The target is U6 snRNA-associated Sm-like protein LSm6 from Colletotrichum.

Target sequence (residues written without a prefix): MENGNISQGEGKDPSSFLSDIIGNPVTVKLNSGVVYKGELQSVDGYMNIALEKTEEYVNGVKRRAYGDAFVRGNNVMYISADS

Starting antibody Fv (heavy chain H: and light chain L:, each numbered sequentially): VH: DVQLQESGPSLVKPSQTLSLTCSVTGDSVTNHDWSWIRKFPGNRLEYMGYVYFSGSTEYNPSLKSRISITRDTSKNQYYLDLNSVTTEDTATYYCANSSQNYWGQGTLVTVSA VL: DIVLTQSPATLSVTPGNSVSLSCRASQSVIMALHWYQQKSHESPRLLIKFASTLYSGIPSRFSGSGSGTDFTLSINSVETEDFGMYFCQQKLEEIWTFGGGTKLEIK

Here is the predicted structure of the unmutated complex.
Amino acid sequence: MENGNISQGEGKDPSSFLSDIIGNPVTVKLNSGVVYKGELQSVDGYMNIALEKTEEYVNGVKRRAYGDAFVRGNNVMYISADS
Amino acid sequence: DVQLQESGPSLVKPSQTLSLTCSVTGDSVTNHDWSWIRKFPGNRLEYMGYVYFSGSTEYNPSLKSRISITRDTSKNQYYLDLNSVTTEDTATYYCANSSQNYWGQGTLVTVSA
Amino acid sequence: DIVLTQSPATLSVTPGNSVSLSCRASQSVIMALHWYQQKSHESPRLLIKFASTLYSGIPSRFSGSGSGTDFTLSINSVETEDFGMYFCQQKLEEIWTFGGGTKLEIK
């Protein structure tokens, strides 16, 4: 069982997928149900995530808008590319 | 381009409330999270707290009983109120956005009898 | 609270030489560590975000490295406009805390 669900095809290692989507819009869903939408600035092998131009959504409603956000990997349910 | 400017008194007496205003131009105060940071004599920086986009606040626990951060969307301003000040509250006060890439010029507030 | 310890407290350097400034966290901040410069009578200026990402408009002679508890700000070939205070800040846990600063001064 993974800390996150990575949206990619079979046979590609997760770090290669994540490096390929650096700089792209992503959605990050937390175990709490909170959702972040932003541009992926960096991510490590433990799913610790830095985002730019980030919006926070709770139950589909935007709650916060800020530039940079850091998300601890142990809180991440999944990350998916929006493109 | 976003610009921030602090305003308020430069001298406050002990036990009074320190009240500062941050005026925001170039964007709406409701589009970002906004913060207050202060620098003490001796160059120590302290993060005081912020107001979220939603209007919710988070405060430094060391200040939680004395601090209030509010905003007025019609004036595009946000505010710091710090109650019951002592000489230990003498500092330069900065407003900043939460990403801290935009800062005001800072305003020195001296707490003295 | 996460305590950030910066060393040295003061660093004297001749322009043209390179320097490294240290920031050590009392517990892991992963990569949620940022660097600021503050010159006399100016507001702080964001240099590096998330340990190693150079902020837009900051000269490439500045760089950041590290993760976890040990972080370094490097200035390659120091210029006269670089003298001033340098602060690290963690943004992993609220409330966000700053290091005590390093003063970079002309030798």

Nothing here was measured in the lab: all structures and effects on binding are computed predictions.

## Round 1

What does H:F53V, in CDR-H2, do to the starting design?

Predicted affinity increases. The phenylalanine lay along target residues K62 to A65. Valine keeps the packing on K62 and A65 and adds a backbone hydrogen bond with R63, while H:D33 gains hydrogen bonds to A65. A smaller side chain may let the loops settle closer to this strand. The variant becomes the template, the design that further edits build on.

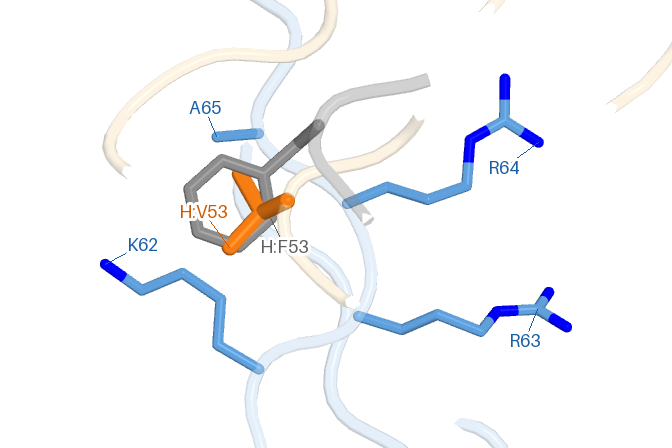
H:F53V beside K62 to A65, with the old side chain gray, the new one orange and target residues blue. Each close-up shows one of several predicted models, with close polar atoms joined by dashes; the text goes by what most predictions agree on, which may be fewer bonds.

## Round 2

How do H:Y52F and L:M31T fare together?

The pair gives a better predicted binder and joins the template. Without its hydroxyl, H:F52 gives up a hydrogen bond to R64 but packs against both R63 and R64. In CDR-L1, threonine only grazes F70, where methionine packed, and elsewhere L:W96 gains contact with Y66. Either edit could be responsible.

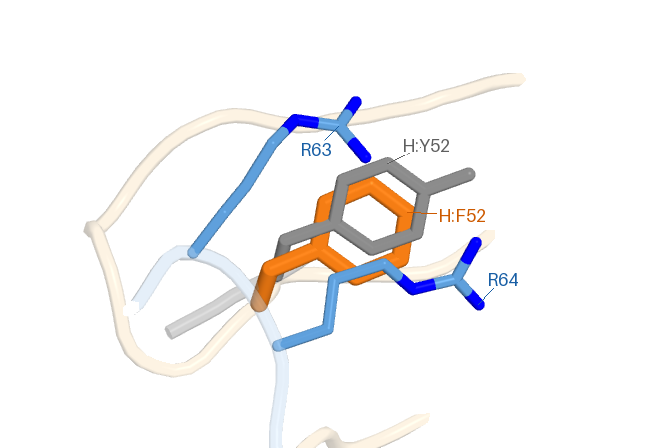
H:Y52F with target R63 and R64.

## Round 3

What follows from combining H:S54L with L:F50Y?

Predicted affinity is far lower, and the template stays. The variant has no reliable docked structure. H:S54 hydrogen-bonded to the R63 backbone, and L:F50 rested against Q41, A50 and D68 to F70. Leucine removes a hydroxyl at one site and tyrosine adds one at the other; either might fit badly.

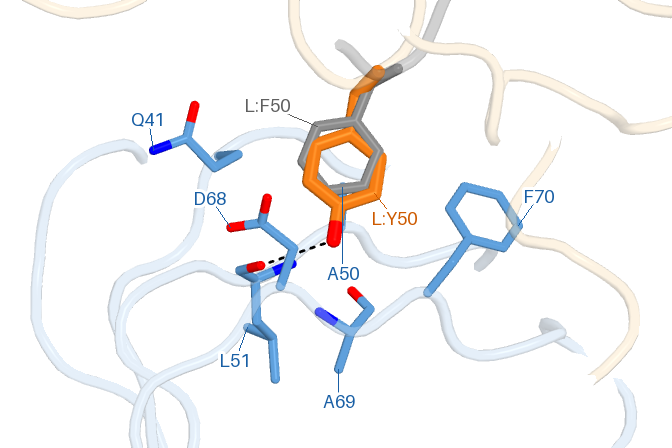
L:F50Y among target Q41, A50, L51 and D68 to F70.

## Round 4

What about H:S54V with L:I30V?

These edits are predicted to be tolerated, with no clear gain, and are not kept. H:V54 retains the backbone pairing and packing with R63, and L:V30 still meets N48 and F70. The serine hydroxyl therefore seems dispensable.

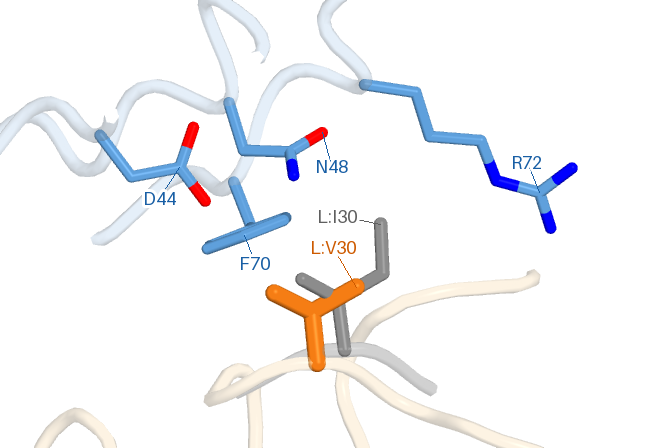
L:I30V near target N48, F70 and R72.

## Round 5

How does the template respond to H:D33W, H:S98D, L:I30K and L:T53I?

It is predicted to bind far more weakly, so all four are dropped. No dependable pose emerges. The edits remove the H:D33 salt bridge with R64 and the L:T53 hydrogen bond to Q41, and they put charges beside Y66 and F70. Their separate effects are unknown.

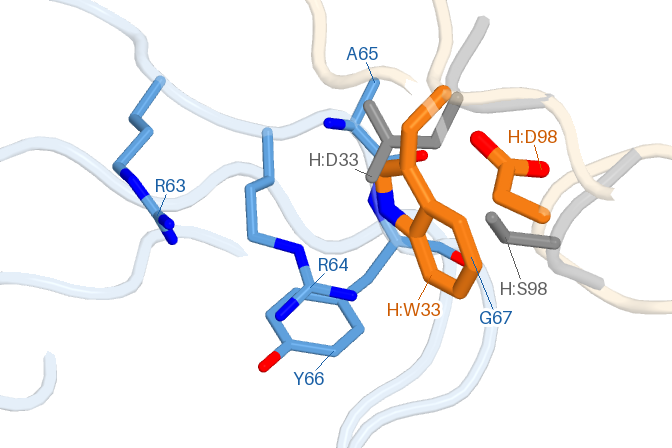
H:D33W and H:S98D near target R63 to G67, overlaid on the template's pose.

## Round 6

What happens with H:F52S, H:S54W, H:S98G and L:A32F?

Predicted affinity decreases sharply, and the set is discarded. The antibody cannot be placed with confidence. Serine removes the ring that covered R63 and R64, and glycine removes a faint contact with Y66. Large rings replace small residues against R63 and F70, possibly crowding them.

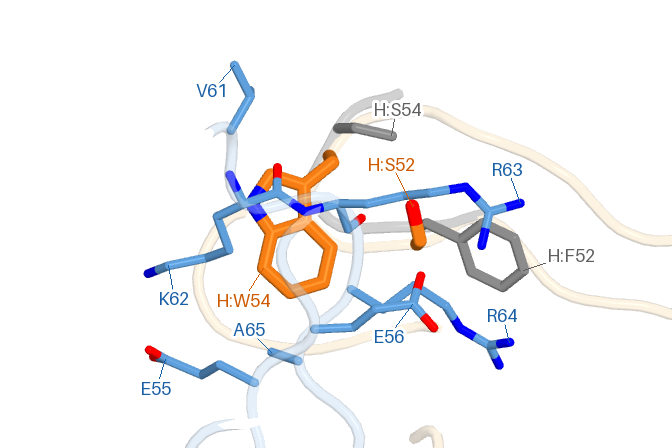
H:S54W and H:F52S near target K62 to A65, overlaid on the template's pose.

## Round 7

What is the effect of H:D33S alone, in CDR-H1?

This edit is predicted to be severely damaging and is not adopted. Aspartate formed a salt bridge with R64 and a hydrogen bond to the A65 backbone, whereas serine merely brushes A65 and Y66. The salt bridge from L:E94 to R64 also disappears, suggesting that the aspartate holds this arginine in place for other partners.

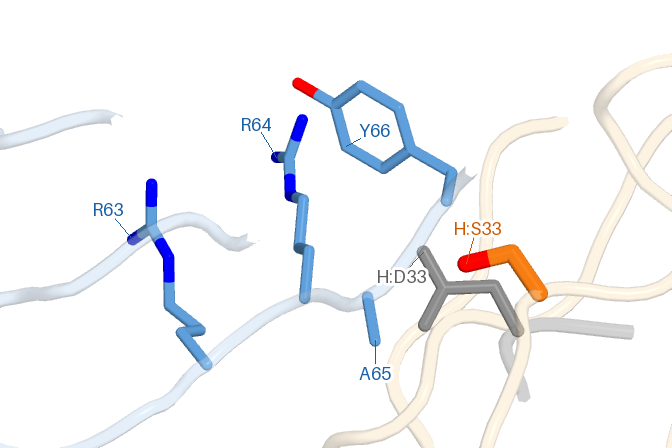
H:D33S facing target R63 to Y66.

## Round 8

Where do H:F52L, H:S98A, L:I30Y and L:T31M lead?

The result is a much poorer predicted binder, and the template stands. Leucine still contacts R63 and R64, alanine packs against Y66, tyrosine adds a hydrogen bond to R72, and methionine regains F70. However, L:E93 loses its salt bridge with R72. That loss may matter, but the contacts do not single out an edit.

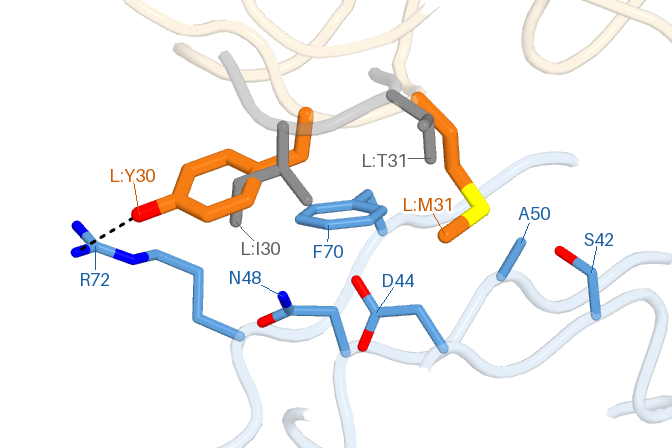
L:I30Y and L:T31M near target N48, F70 and R72.

## Round 9

How does L:L92Q, in CDR-L3, affect binding?

Predicted affinity is much lower, so leucine stays. Glutamine contacts the same F70 and R72 and even adds a hydrogen bond to R72, but L:E93 no longer packs on R72, nor L:W96 on Y66. A polar amide is probably a poor substitute for a hydrophobic side chain against the F70 ring.

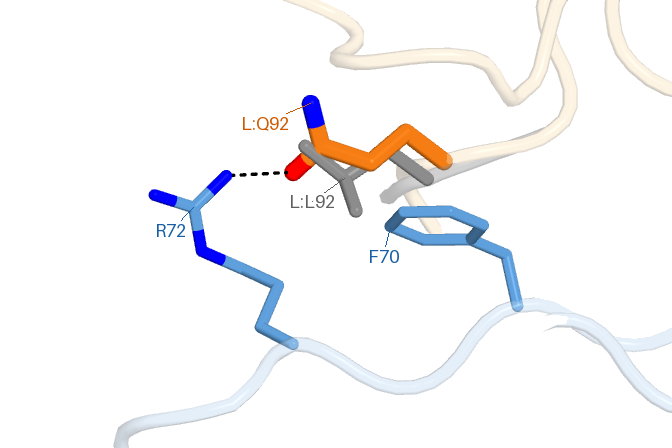
L:L92Q with target F70 and R72.

## Round 10

What comes of H:N31G, in CDR-H1?

Predicted affinity is essentially unchanged, and the template keeps its asparagine. Both residues only skim A65, so this side chain appears to contribute little.

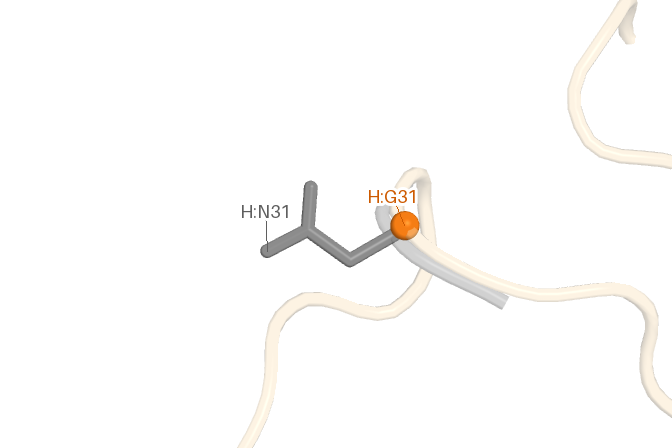
H:N31G, with no target residue close enough to be drawn.

## Round 11

What does H:F52L do on its own?

The variant is predicted to bind more weakly and is set aside. Leucine touches R63 and R64 as phenylalanine did, and H:Y50 and H:E58 even gain contacts with them, so the contacts alone do not explain the drop. A flat aromatic ring may suit arginines better, through stacking and cation–π attraction.

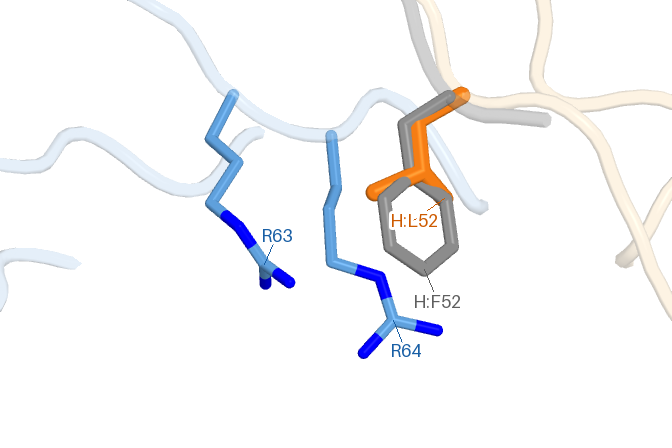
H:F52L against target R63 and R64.

## Round 12

How do H:S99I, L:I30R, L:K49H and L:E93L work out?

Together they are predicted to be highly damaging, and none is retained. The complex has no trustworthy pose. Framework residue L:K49 had formed salt bridges with E52 and D68, and L:E93 with R72. Besides giving these up, the edits bring a positive charge near R72 and bulk near Y66 to D68. Any of these could contribute.

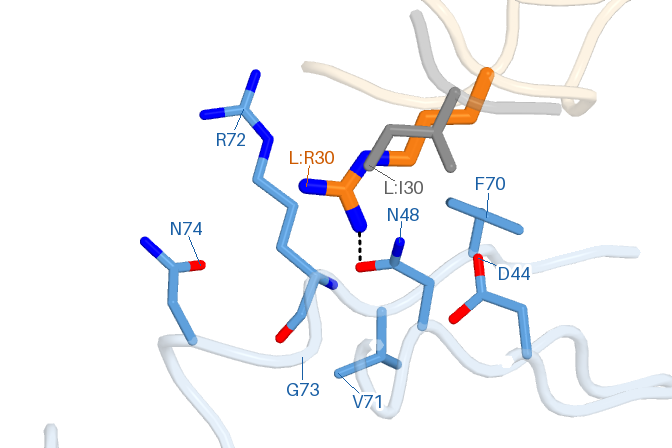
L:I30R near target D44, N48, F70 and R72.

## Round 13

What is the outcome of H:H32I, H:S98A, L:I30Y and L:S52N?

Predicted affinity is higher, and all four enter the template. H:I32 and H:A98 turn glancing contacts into packing on A65 and Y66. L:Y30 keeps N48 and F70 and extends to R72, although L:F50 loses F70. L:N52, like the serine, makes no lasting contact. Fuller nonpolar packing plausibly helps, but no edit is isolated.

H:S98A and L:I30Y also appeared in round 8, so that decline probably involved their partners there, H:F52L and L:T31M.

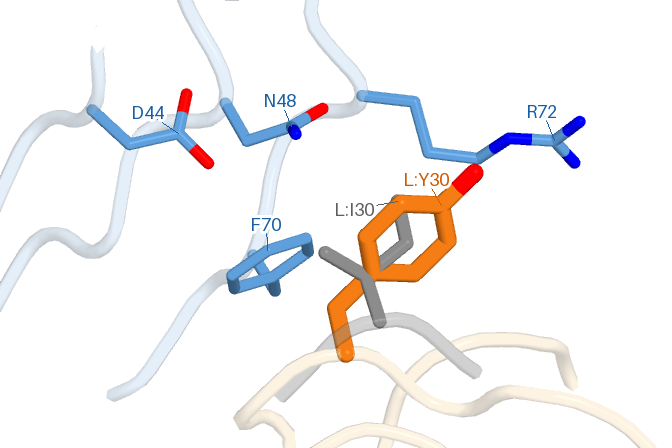
L:I30Y beside target N48, F70 and R72.

## Round 14

What happens on introducing H:D33E, H:F52R, H:S99N and L:K49Y?

Predicted affinity decreases greatly, leaving the template as it was. No convincing pose is found. Glutamate lengthens the acid paired with R64, arginine sets a positive charge against R63 and R64, asparagine replaces a serine bonded to the Y66 backbone, and tyrosine cannot form salt bridges with E52 and D68. Mismatched charge is one likely cause.

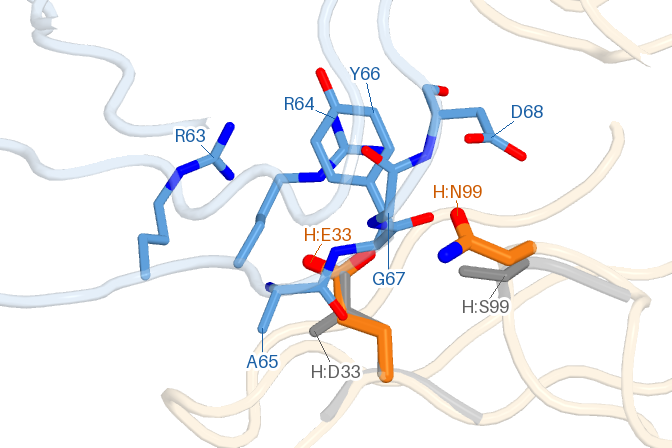
H:D33E and H:S99N near target R63 to D68, overlaid on the template's pose.

## Round 15

How do L:T31F and L:A32L fare in CDR-L1?

This variant is predicted to bind much more weakly and is not carried forward. Its placement on the target is uncertain. Threonine lay at the edge of F70 and alanine packed against it, so there may be no room for two larger side chains.

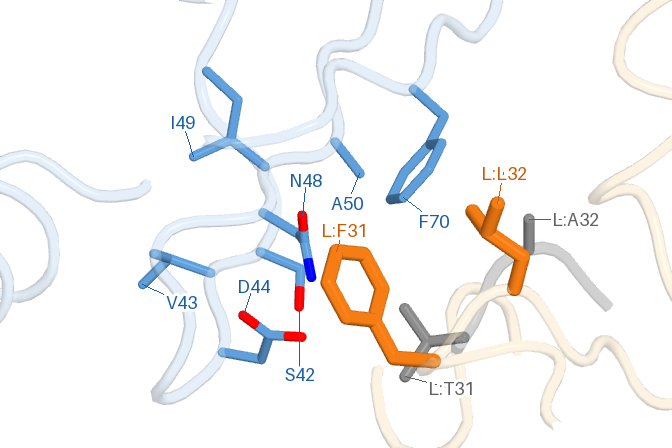
L:T31F and L:A32L near target N48, A50 and F70.

## Round 16

What do H:F52N and H:V53E do in CDR-H2?

They make a far poorer predicted binder, and the template is retained. Asparagine hydrogen-bonds to the R63 backbone, and glutamate forms a salt bridge with K62. But both positions lose their packing, position 53 loses its backbone bond, and H:D33 stops packing on R64 to Y66. The new polar contacts apparently cannot replace that close fit.

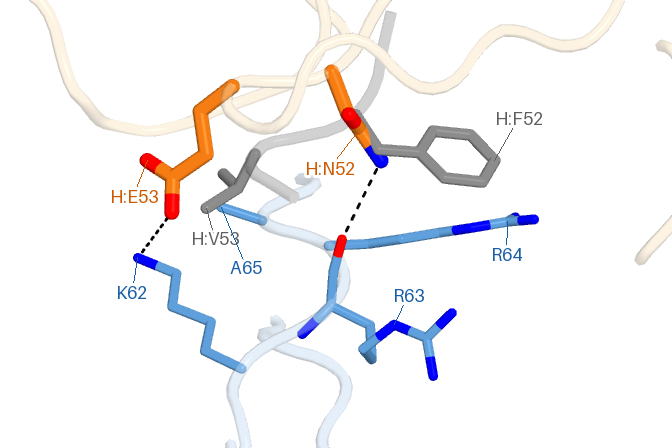
H:V53E and H:F52N along target K62 to A65.

## Round 17

What results from H:S54Y with L:A32F?

Predicted affinity is far lower, and neither edit is kept. The docking is unreliable. As in round 6, aromatic rings replace small residues lying against R63 and F70, and crowding at either site could be the reason.

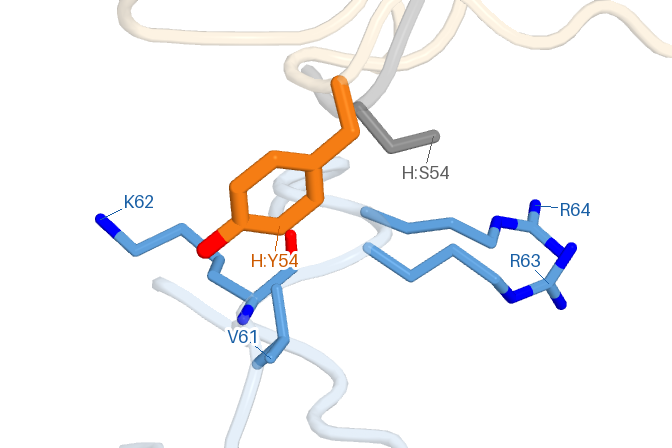
H:S54Y near target V61 to R64, overlaid on the template's pose.

## What the target wants

The best design is the template from round 13, a far better predicted binder than the start, with a confidently modelled interface. It carries H:H32I, H:Y52F, H:F53V, H:S98A, L:I30Y, L:M31T and L:S52N.

Final sequence: VH: DVQLQESGPSLVKPSQTLSLTCSVTGDSVTNIDWSWIRKFPGNRLEYMGYVFVSGSTEYNPSLKSRISITRDTSKNQYYLDLNSVTTEDTATYYCANASQNYWGQGTLVTVSA VL: DIVLTQSPATLSVTPGNSVSLSCRASQSVYTALHWYQQKSHESPRLLIKFANTLYSGIPSRFSGSGSGTDFTLSINSVETEDFGMYFCQQKLEEIWTFGGGTKLEIK

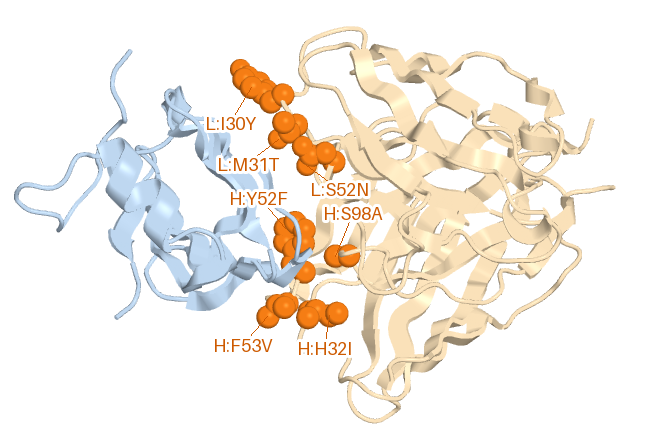
The final complex, with the target pale blue, the binder pale orange and side chains that differ from the start as orange spheres.

Along the target's K62 to Y66 strand, the predictions favor aspartate at H:33 to pair with R64, an aromatic ring at H:52 over R63 and R64, and a compact valine at H:53, which bonds to the R63 backbone along with H:S54. Around F70, they favor hydrophobic leucine at L:92.

Other preferences rest on combined edits and are less certain. These are nonpolar packing from H:I32 and H:A98 on A65 and Y66, L:Y30 across N48, F70 and R72, and L:F50 against Q41 and A50. The best design also keeps L:K49 paired with E52 and D68, and L:E93 with R72.

The predictions argue against removing these salt bridges or trading close packing for an extra polar bond. Large side chains at H:54 and L:32 also look risky, although they were only tried alongside other edits.